User: The target is a CMP/dCMP-type deaminase domain-containing protein.

Target sequence: MRYLSGSEEKKALEYLTKVTQIALSSTCERSRCGSIIVQNDEIIGSGFNSPPQNKEESRRCSDPKESYHKKVKDTTCCVHAEQRAIIDALRNNSNQLSSSRLYFIRVDEDGIPLHAGKPYCTICSKMALDVGIEEFVLWHEDGICVYDTNEYNTLSFQYSE

Starting binder sequence: NRRKLRDFKFKLMVIVDRLIAIAEKAGAEEIARKAESLKKQLSKIQDIPEDDPEYEEELRKAEKYVEDLVEELARALNQ

Backbone model:
């Protein structure tokens, strides 16, 4: 991983402000998120987290998690912003996914961006590896951080705390 | 400190993008153009070293301009 500076940081901030705007469309009750995928200075996919198909009847946030059988994996009802961005890119720009860069932002209830924690989403990073996304960009307290996607996947499986 | 100013700059950029989107949707072309100009101003602040007093001074100028545009847009939406 590496922190951006100079012109790279400047460009990444412009993309992160666009991701923040996308996150405002999220209907997630716990954590509103946005994501974009960029190739050759073009956004080739975008998404925010919400229930499948953006349908409120698919929302399960009020279900008690202990009511699910242990074979039920991924009890989160929302499709992740990263997953949606990948689906969008596959649908509209699939030939531009190889060597692309994914940006992620989470917002508070006022729509203001929050610092990201350590990599933790194994599902998002596995999908990103399979479609050829080369890098993940997170906004940490210390700055804008770029991860190699393979590194992000490894760190996600090693998540602690 | 410098991290707080950098975070503040990013938050101003977010607000300016929101202003552009609202102004464009409302057909307030002059306000949208001013907000685009302010977006460029915020981008140029990044060329100033974060420990230079000018960095904070330029951010405060940009903040004031944001406040003025928010008020201008609010007046335009009430007509």
């Amino acid at each position: 991983m590496r922190y951006l500076s100079g012109s790279e940081e400047k460009k990444a901030l412009e993309y992160l402000t666009k991701v923040t705007q996308i996150a405002l469309s999220s209907t997630c009750e716990r954590s509103r998120c946005g994501s974009i995928i960029v190739q050759n200075d073009e956004i080739i996919g975008s998404g925010f987290n919400s229930p499948p198909q953006n349908k409120e009847e698919s929302r399960r946030c009020s279900d008690p998690k202990e009511s699910y059988h242990k074979k039920v994996k991924d009890t989160t009802c929302c499709v992740h912003a990263e997953q949606r961005a990948i689906i969008d890119a596959l649908r509209n720009n699939s030939n531009q996914l190889s060597s692309s860069r994914l940006y992620f932002i989470r917002v508070d209830e006022d729509g203001i961006p929050l610092h990201a924690g350590k990599p933790y989403c194994t599902i998002c990073s596995k999908m990103a590896l399979d479609v050829g996304i080369e890098e993940f960009v997170l906004w940490h307290e210390d700055g804008i951080c770029v991860y190699d996607t393979n590194e992000y996947n490894t760190l996600s499986f090693q998540y602690s705390e | 400190n410098r991290r707080k100013l950098r975070d503040f700059k990013f938050k101003l950029m977010v607000i300016v993008d929101r202003l552009i989107a609202i102004a464009e949707k409302a057909g307030a072309e002059e306000i949208a153009r001013k907000a685009e100009s302010l977006k460029k101003q915020l981008s140029k602040i990044q060329d100033i070293p974060e420990d230079d007093p000018e960095y904070e001074e330029e951010l405060r100028k940009a903040e004031k301009y944001v406040e003025d545009l928010v008020e201008e847009l609010a007046r335009a939406l009430n007509q």

All structures and binding outcomes here are computed rather than measured.

The first substitution is serine 43 to isoleucine, in the binder's second helix, where the serine only grazes the target's Lys10 and Glu14. Is this variant a predicted improvement over the starting design?

Reply: No, it's a predicted step backward, and the complex has no reliable modelled arrangement. A branched, greasy side chain may sit poorly beside those charged residues. The starting design remains the running best.

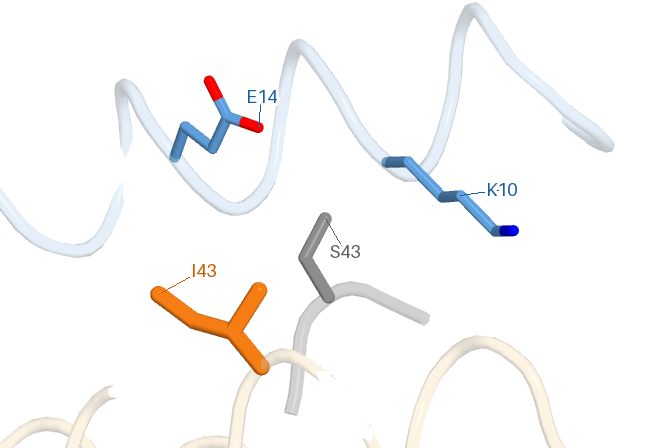
Serine 43 to isoleucine near the target's Lys10 and Glu14, with the old side chain gray, the new one orange and target residues blue. Throughout, dashed lines are the polar contacts of just the one model drawn; the description keeps to bonds found in a majority of the models.

User: In the binder's first helix, Asp7 hydrogen-bonds to the target's His115 and rests against Trp139. Does the aspartate 7 to glutamate variant lose predicted affinity?

Reply: Yes, predicted affinity is lost, and the binder's placement becomes uncertain. Glutamate keeps the charge but reaches one carbon farther, which may spoil the geometry with His115. Asp7 stays.

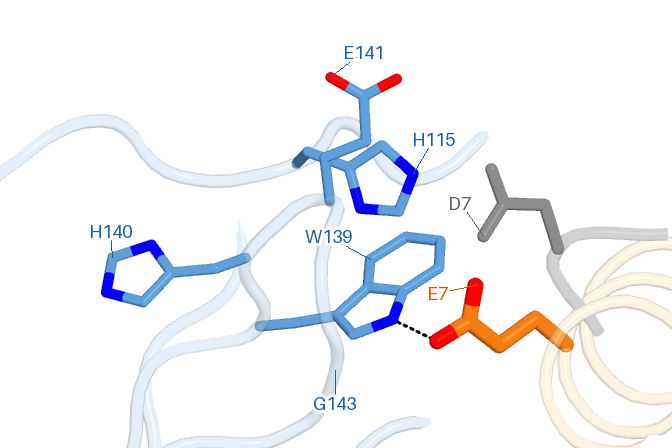
Aspartate 7 to glutamate, with the target's His115, Trp139 and Glu141.

User: Binder Gln46, in the second helix, lies against the target's Lys10. Is predicted binding tighter or looser after glutamine 46 to asparagine?

Reply: Looser, by prediction. Asparagine still meets Lys10, but binder Met13 loses its contact with target Thr17. The shorter side chain may let the helices settle differently, so Gln46 is retained.

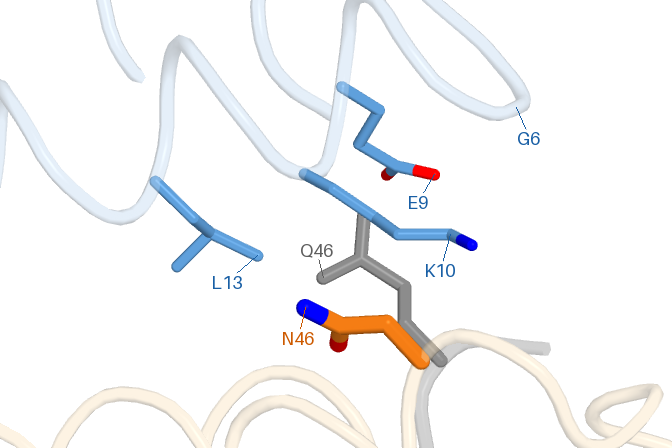
Glutamine 46 to asparagine, with the target's Glu9, Lys10 and Leu13.

User: Asp17, in the binder's first helix, hydrogen-bonds to the target's Thr17. Up, down, or flat: computed binding after aspartate 17 to tyrosine?

Reply: Computed binding goes down. Tyrosine leans on Thr17 without the hydrogen bond, and binder Met13 comes away from target Leu13. A bulky ring probably fits here less well than a small polar group. The running best is unchanged.

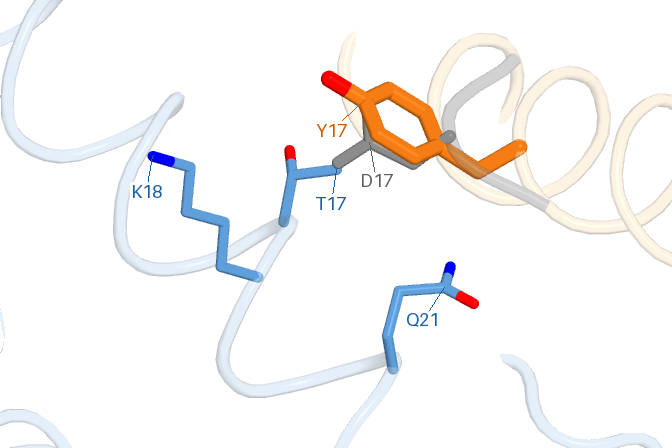
Aspartate 17 to tyrosine, with the target's Thr17, Lys18 and Gln21.

User: Binder Lys11, also in the first helix, touches Ile112 in a target loop. Is the lysine 11 to tyrosine variant a predicted improvement over the running best?

Reply: Yes, a large predicted improvement. Tyrosine keeps the Ile112 contact and also reaches the target's Pro113 and Trp139. Binder Asp17 now packs against target Thr17, while binder Met13 leaves it. A broad aromatic ring likely covers this hydrophobic patch better than a flexible, charged chain. This variant becomes the running best.

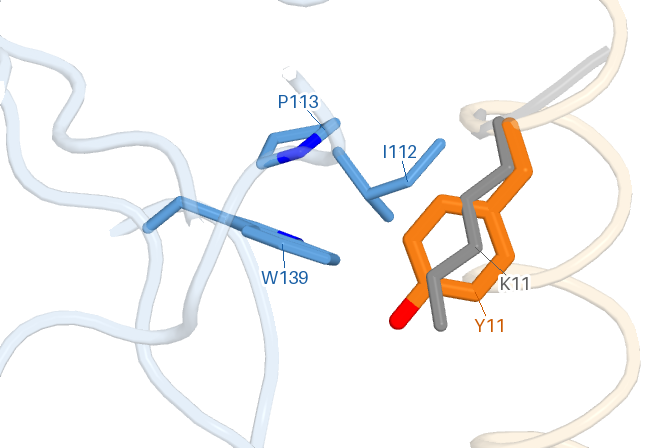
Lysine 11 to tyrosine, with the target's Ile112, Pro113 and Trp139.

User: One helical turn along, binder Val14 sits against the target's Thr20 and Pro113. Does the valine 14 to threonine variant lose predicted affinity?

Reply: Yes, much predicted affinity is lost, and no dependable binding mode emerges. Threonine has nearly the same shape but trades a methyl for a hydroxyl, which is probably costly to bury here. Val14 stays.

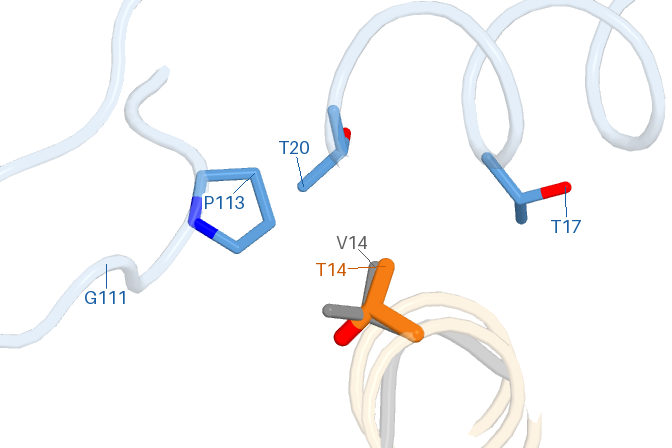
Valine 14 to threonine, with the target's Thr17, Thr20 and Pro113.

User: This variant combines phenylalanine 10 to tyrosine, tyrosine 11 to phenylalanine and aspartate 47 to proline. Phe10, in the binder's first helix, nestles among the target's Leu13, Leu16, Thr17, Ile105, Pro113 and Trp139. Tyr11 covers Ile112, Pro113 and Trp139, and Asp47, in the second helix, forms a salt bridge with target Lys10. Tighter or looser in the prediction?

Reply: Far looser in the prediction, with no trustworthy placement. A hydroxyl may be unwelcome in the greasy pocket around binder position 10, and proline removes a charge and could disturb the helix. No single substitution can be blamed, and none is kept.

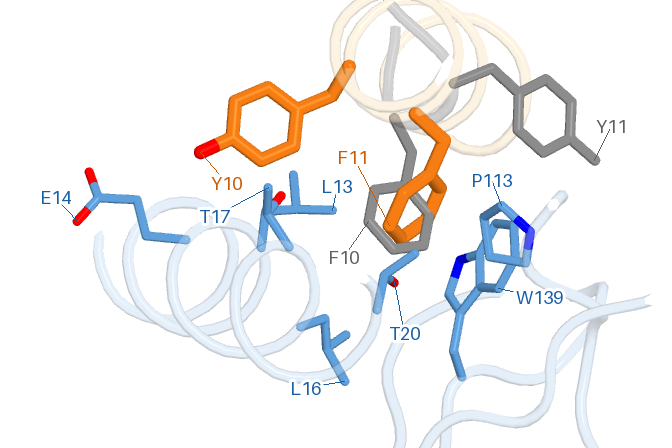
Phenylalanine 10 to tyrosine and tyrosine 11 to phenylalanine, with the target's Leu13, Leu16, Thr17, Pro113 and Trp139.

User: Back at binder Asp7, with its hydrogen bond to target His115 and contact with Trp139: is modelled binding up, down, or flat after aspartate 7 to asparagine?

Reply: Modelled binding is sharply down, and the docking is unresolved. Asparagine keeps the size without the charge, whereas glutamate keeps the charge without the size. Together they suggest that this site needs a short carboxylate, so Asp7 remains.

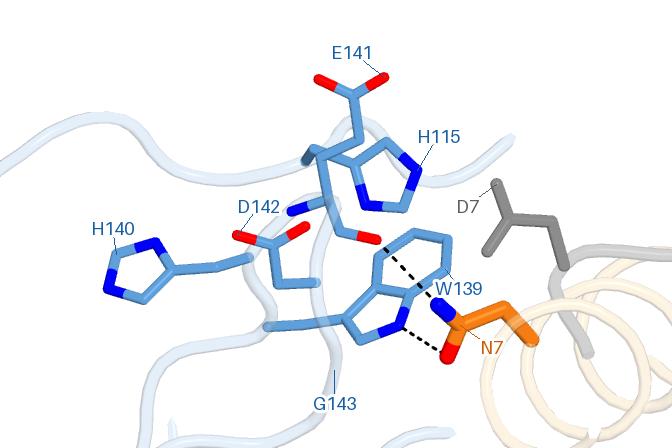
Aspartate 7 to asparagine, with the target's His115, Trp139 and Asp142.

User: Next come phenylalanine 10 to tyrosine, tyrosine 11 to asparagine and serine 43 to aspartate together. The binder's two rings cover the target surface around Pro113 and Trp139, and in the running best Ser43 hydrogen-bonds to target Glu14. Is this a predicted improvement?

Reply: No, it's a big predicted step backward, without a credible bound arrangement. Asparagine gives up an aromatic surface, and aspartate may repel Glu14. Both variants carrying Tyr10 fare badly, but neither isolates it. All three substitutions are dropped.

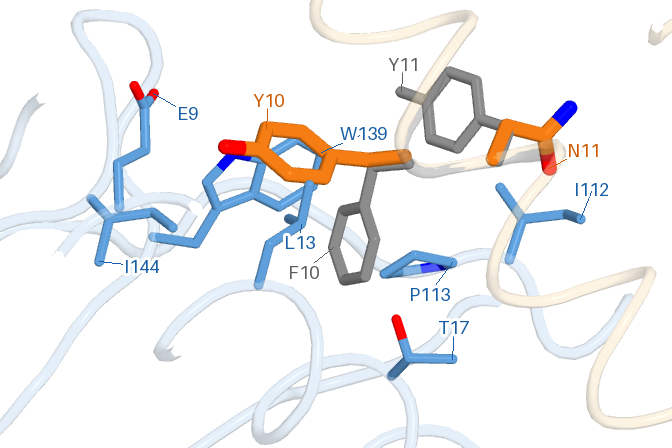
Phenylalanine 10 to tyrosine and tyrosine 11 to asparagine, laid onto the earlier design's pose, with the target's Leu13, Ile112, Pro113 and Trp139.

User: Lys9, in the binder's first helix, just brushes the target's Leu13. Does the lysine 9 to histidine variant lose predicted affinity?

Reply: No, it gains predicted affinity and becomes the running best. Histidine makes no lasting target contact, and binder Arg3 loses its salt bridge to target Asp142, so the contacts don't explain the gain.

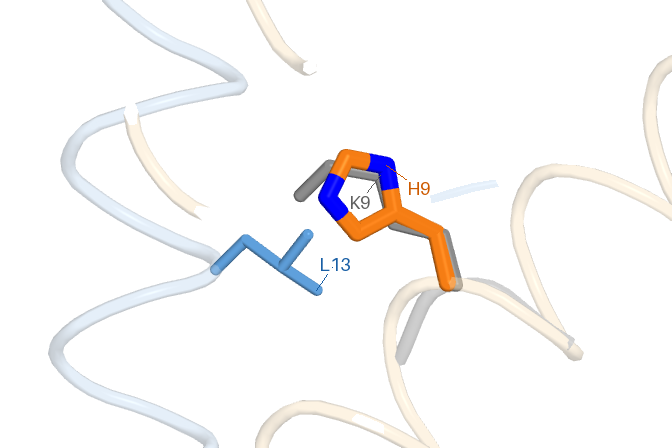
Lysine 9 to histidine, with the target's Leu13.

User: Consider arginine 3 to leucine, aspartate 7 to glycine and glutamine 46 to valine. Arg3, in the binder's opening loop, now pairs with target Glu9 and lies against Asp142, hydrogen-bonding to its backbone. Asp7 engages target His115 and Trp139, and Gln46 touches target Lys10. Is binding expected to be tighter or looser?

Reply: It is expected to be much looser. Leu3 still touches Asp142 and Val46 still touches Lys10, but Arg3's polar links are gone and Gly7 hardly reaches Trp139. Binder Tyr11 also slips off target Pro113 and Trp139. Losing Asp7 plausibly contributes, given the other variants there, though its share is unknown. The running best stands.

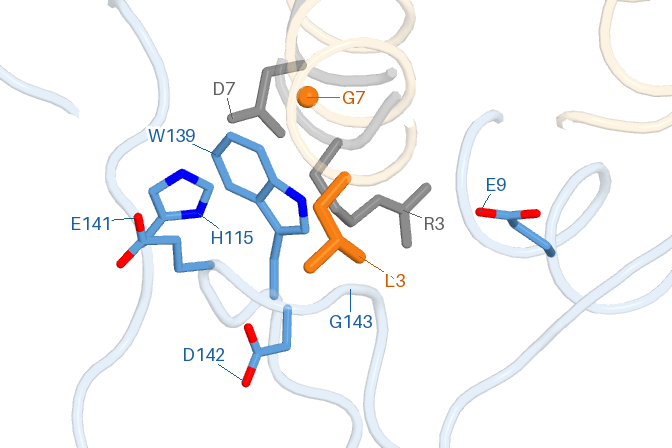
Arginine 3 to leucine and aspartate 7 to glycine, with the target's Glu9, His115, Trp139 and Asp142.

User: Another variant has arginine 3 to aspartate, arginine 18 to alanine and aspartate 47 to proline. Arg3 links target Glu9 and Asp142, and Asp47 pairs with target Lys10. Arg18, in the binder's first helix, lies on target Leu24 and hydrogen-bonds to the Asp110 backbone. Predicted binding: up, down, or flat?

Reply: Predicted binding is far down. Asp3 puts negative charge near Asp142, Ala18 makes no stable contact, and Pro47 rests on Glu9 and Lys10 without a salt bridge. Binder Gln46 also leaves Lys10. New contacts from binder Met13 and Asp17, to target Thr17 and Gln21 respectively, apparently cannot offset the combined loss of charge pairing. Nothing carries forward.

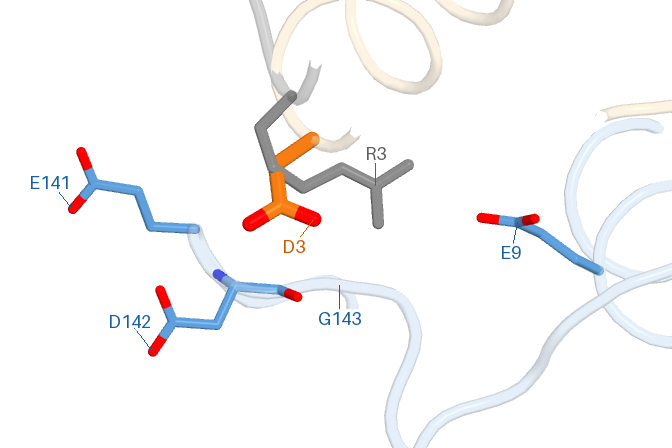
Arginine 3 to aspartate, with the target's Glu9, Glu141 and Asp142.

User: What about asparagine 1 to serine, arginine 6 to lysine and glutamate 67 to lysine? Arg6, in the binder's first helix, forms a salt bridge with target Glu9. Neither Asn1 at the chain's tip nor Glu67 in the third helix has a persistent target contact. Is this a predicted improvement over the running best?

Reply: Yes, a predicted improvement, and all three carry forward. Lys6 keeps the salt bridge, Ser1 and Lys67 stay clear of the target, and binder Gln46 gains a hydrogen bond to target Glu14. That bond may help, as may extra positive charge facing an acidic target, but credit cannot go to any one substitution.

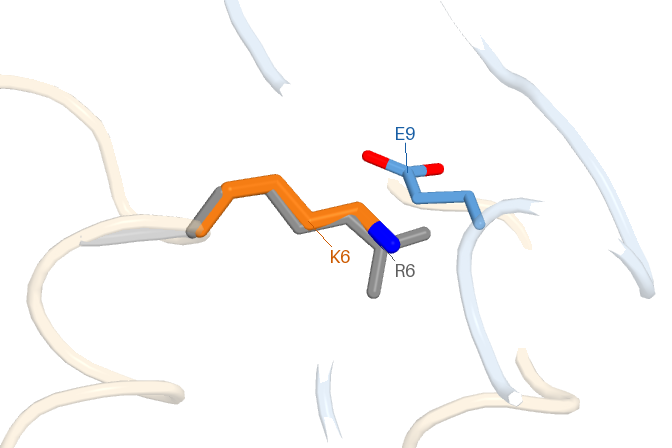
Arginine 6 to lysine, with the target's Glu9.

User: Binder Arg18 still touches target Leu24 and bonds to the Asp110 backbone. Does the arginine 18 to glutamate variant lose predicted affinity?

Reply: Yes, predicted affinity is lost. Glutamate only skims Leu24, and the hydrogen bond disappears. It probably lacks the reach, and it cannot donate a hydrogen bond to a backbone carbonyl. Arg18 stays.

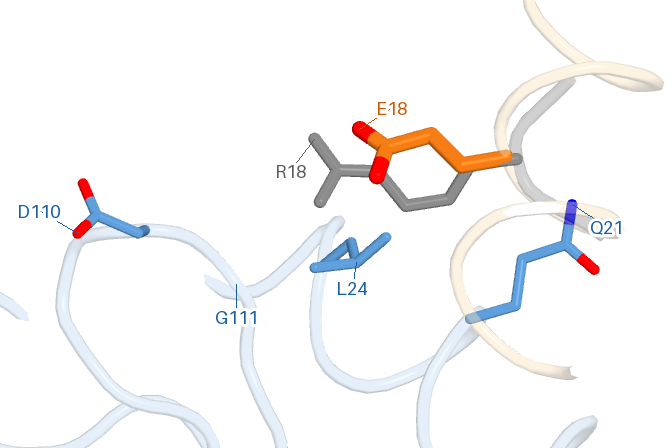
Arginine 18 to glutamate, with the target's Gln21, Leu24 and Asp110.

User: Binder Lys6 pairs with target Glu9. Tighter or looser modelled binding after lysine 6 to glutamate?

Reply: Modelled binding is far looser. Two negative charges now face each other, and binder Ser43 and Gln46 both lose their hydrogen bonds to target Glu14. The repulsion likely shifts this whole side of the interface. Lys6 is kept.

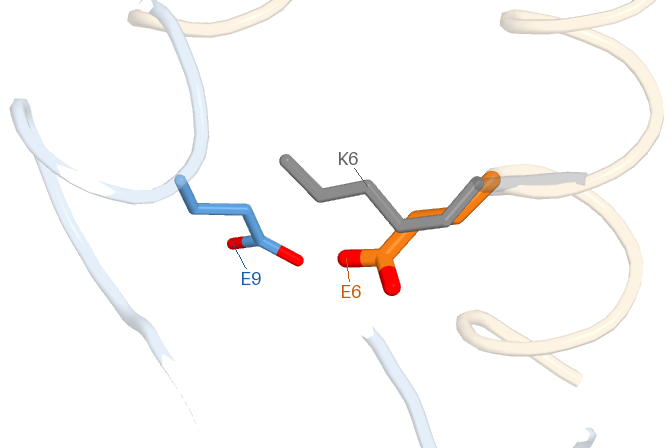
Lysine 6 to glutamate, with the target's Glu9.

User: Take arginine 18 to alanine, serine 43 to leucine and glutamine 46 to alanine. Arg18 contacts target Leu24 and Asp110, Ser43 and Gln46 both hydrogen-bond to target Glu14, and Gln46 also lies against target Lys10 and Leu13. Is computed binding up, down, or flat?

Reply: Computed binding is down. Ala18 scarcely meets target Gln21, Leu43 merely presses on Glu14, and Ala46 retains only Lys10. Binder His9 picks up target Leu13, while binder Met13 loses Glu14. The lost hydrogen bonds probably matter, though their effects cannot be separated. The running best holds.

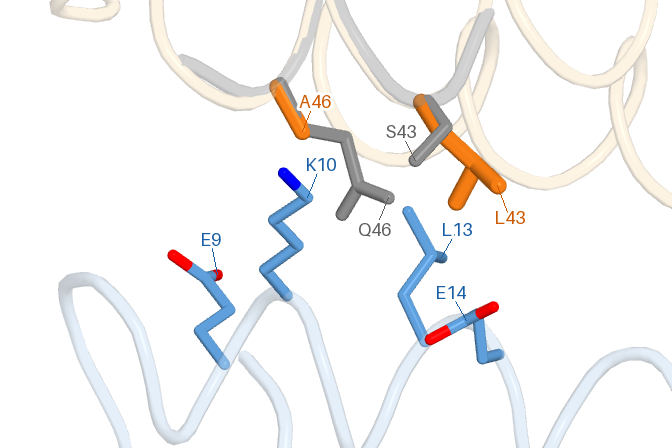
Glutamine 46 to alanine and serine 43 to leucine, with the target's Lys10, Leu13 and Glu14.

User: Now valine 14 to threonine, serine 43 to isoleucine and glutamine 46 to alanine. Val14 sits on target Thr20 and Pro113, Ser43 and Gln46 bond to target Glu14, and Gln46 also touches target Lys10 and Leu13. Is this a predicted improvement over the running best?

Reply: No, it's a predicted step backward. Thr14 keeps valine's contacts and adds target Thr17, Ile43 touches Glu14 without bonding, and Ala46 meets only Lys10. Binder Lys6 and His9 gain packing on target Glu9 and Leu13 respectively, but binder Met13 loses Leu13 and Glu14. Threonine can evidently fit in this background, yet its polarity and the missing Glu14 bonds may both cost something. The variant is set aside.

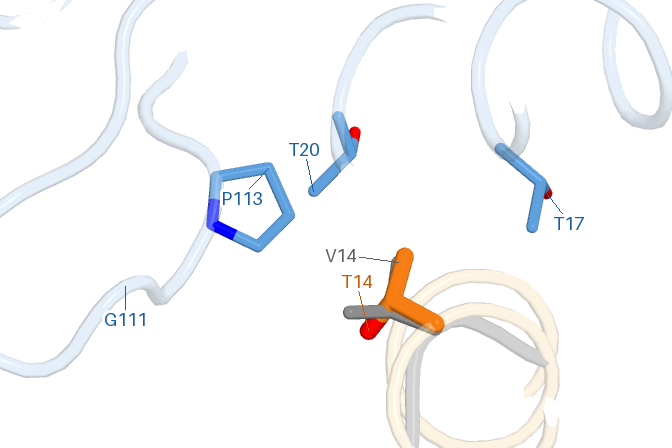
Valine 14 to threonine, with the target's Thr17, Thr20 and Pro113.

User: Which design is best overall, and what does this target want from a binder?

Reply: The best combines lysine 11 to tyrosine, lysine 9 to histidine, asparagine 1 to serine, arginine 6 to lysine and glutamate 67 to lysine. It is predicted to bind far better than the starting design, with a confidently modelled interface.

Final binder sequence: SRRKLKDFHFYLMVIVDRLIAIAEKAGAEEIARKAESLKKQLSKIQDIPEDDPEYEEELRKAEKYVKDLVEELARALNQ

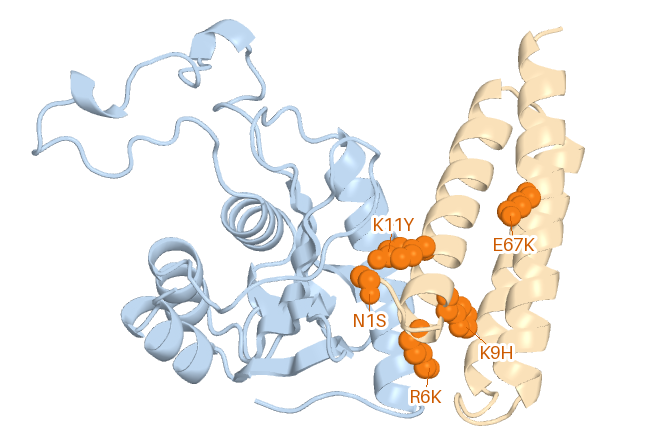
The whole final complex, with the target pale blue, the binder pale orange and side chains that differ from the start as orange spheres.

The predictions favor a hydrophobic center on the binder's first helix. Phe10 fills the pocket around target Leu13, Leu16, Ile105 and Trp139, with Met13 alongside. Tyr11, the clearest single gain, covers target Ile112, Pro113 and Trp139, and nonpolar Val14 fits against target Thr20 and Pro113.

Around that center they favor matched polar side chains on the binder: a positive charge at 6 for target Glu9, aspartate at 7 for His115, a small residue such as aspartate at 17 for Thr17, and arginine at 18 for Leu24 and the Asp110 backbone. On the second helix, Ser43 and Gln46 hydrogen-bond to target Glu14, and Asp47 pairs with target Lys10, though it is never varied alone.

They disfavor negative charge at binder positions 6 and 18, a longer or neutral replacement for Asp7, a hydroxyl at 14, a bulky ring at 17, greasy residues at 43 and shorter ones at 46.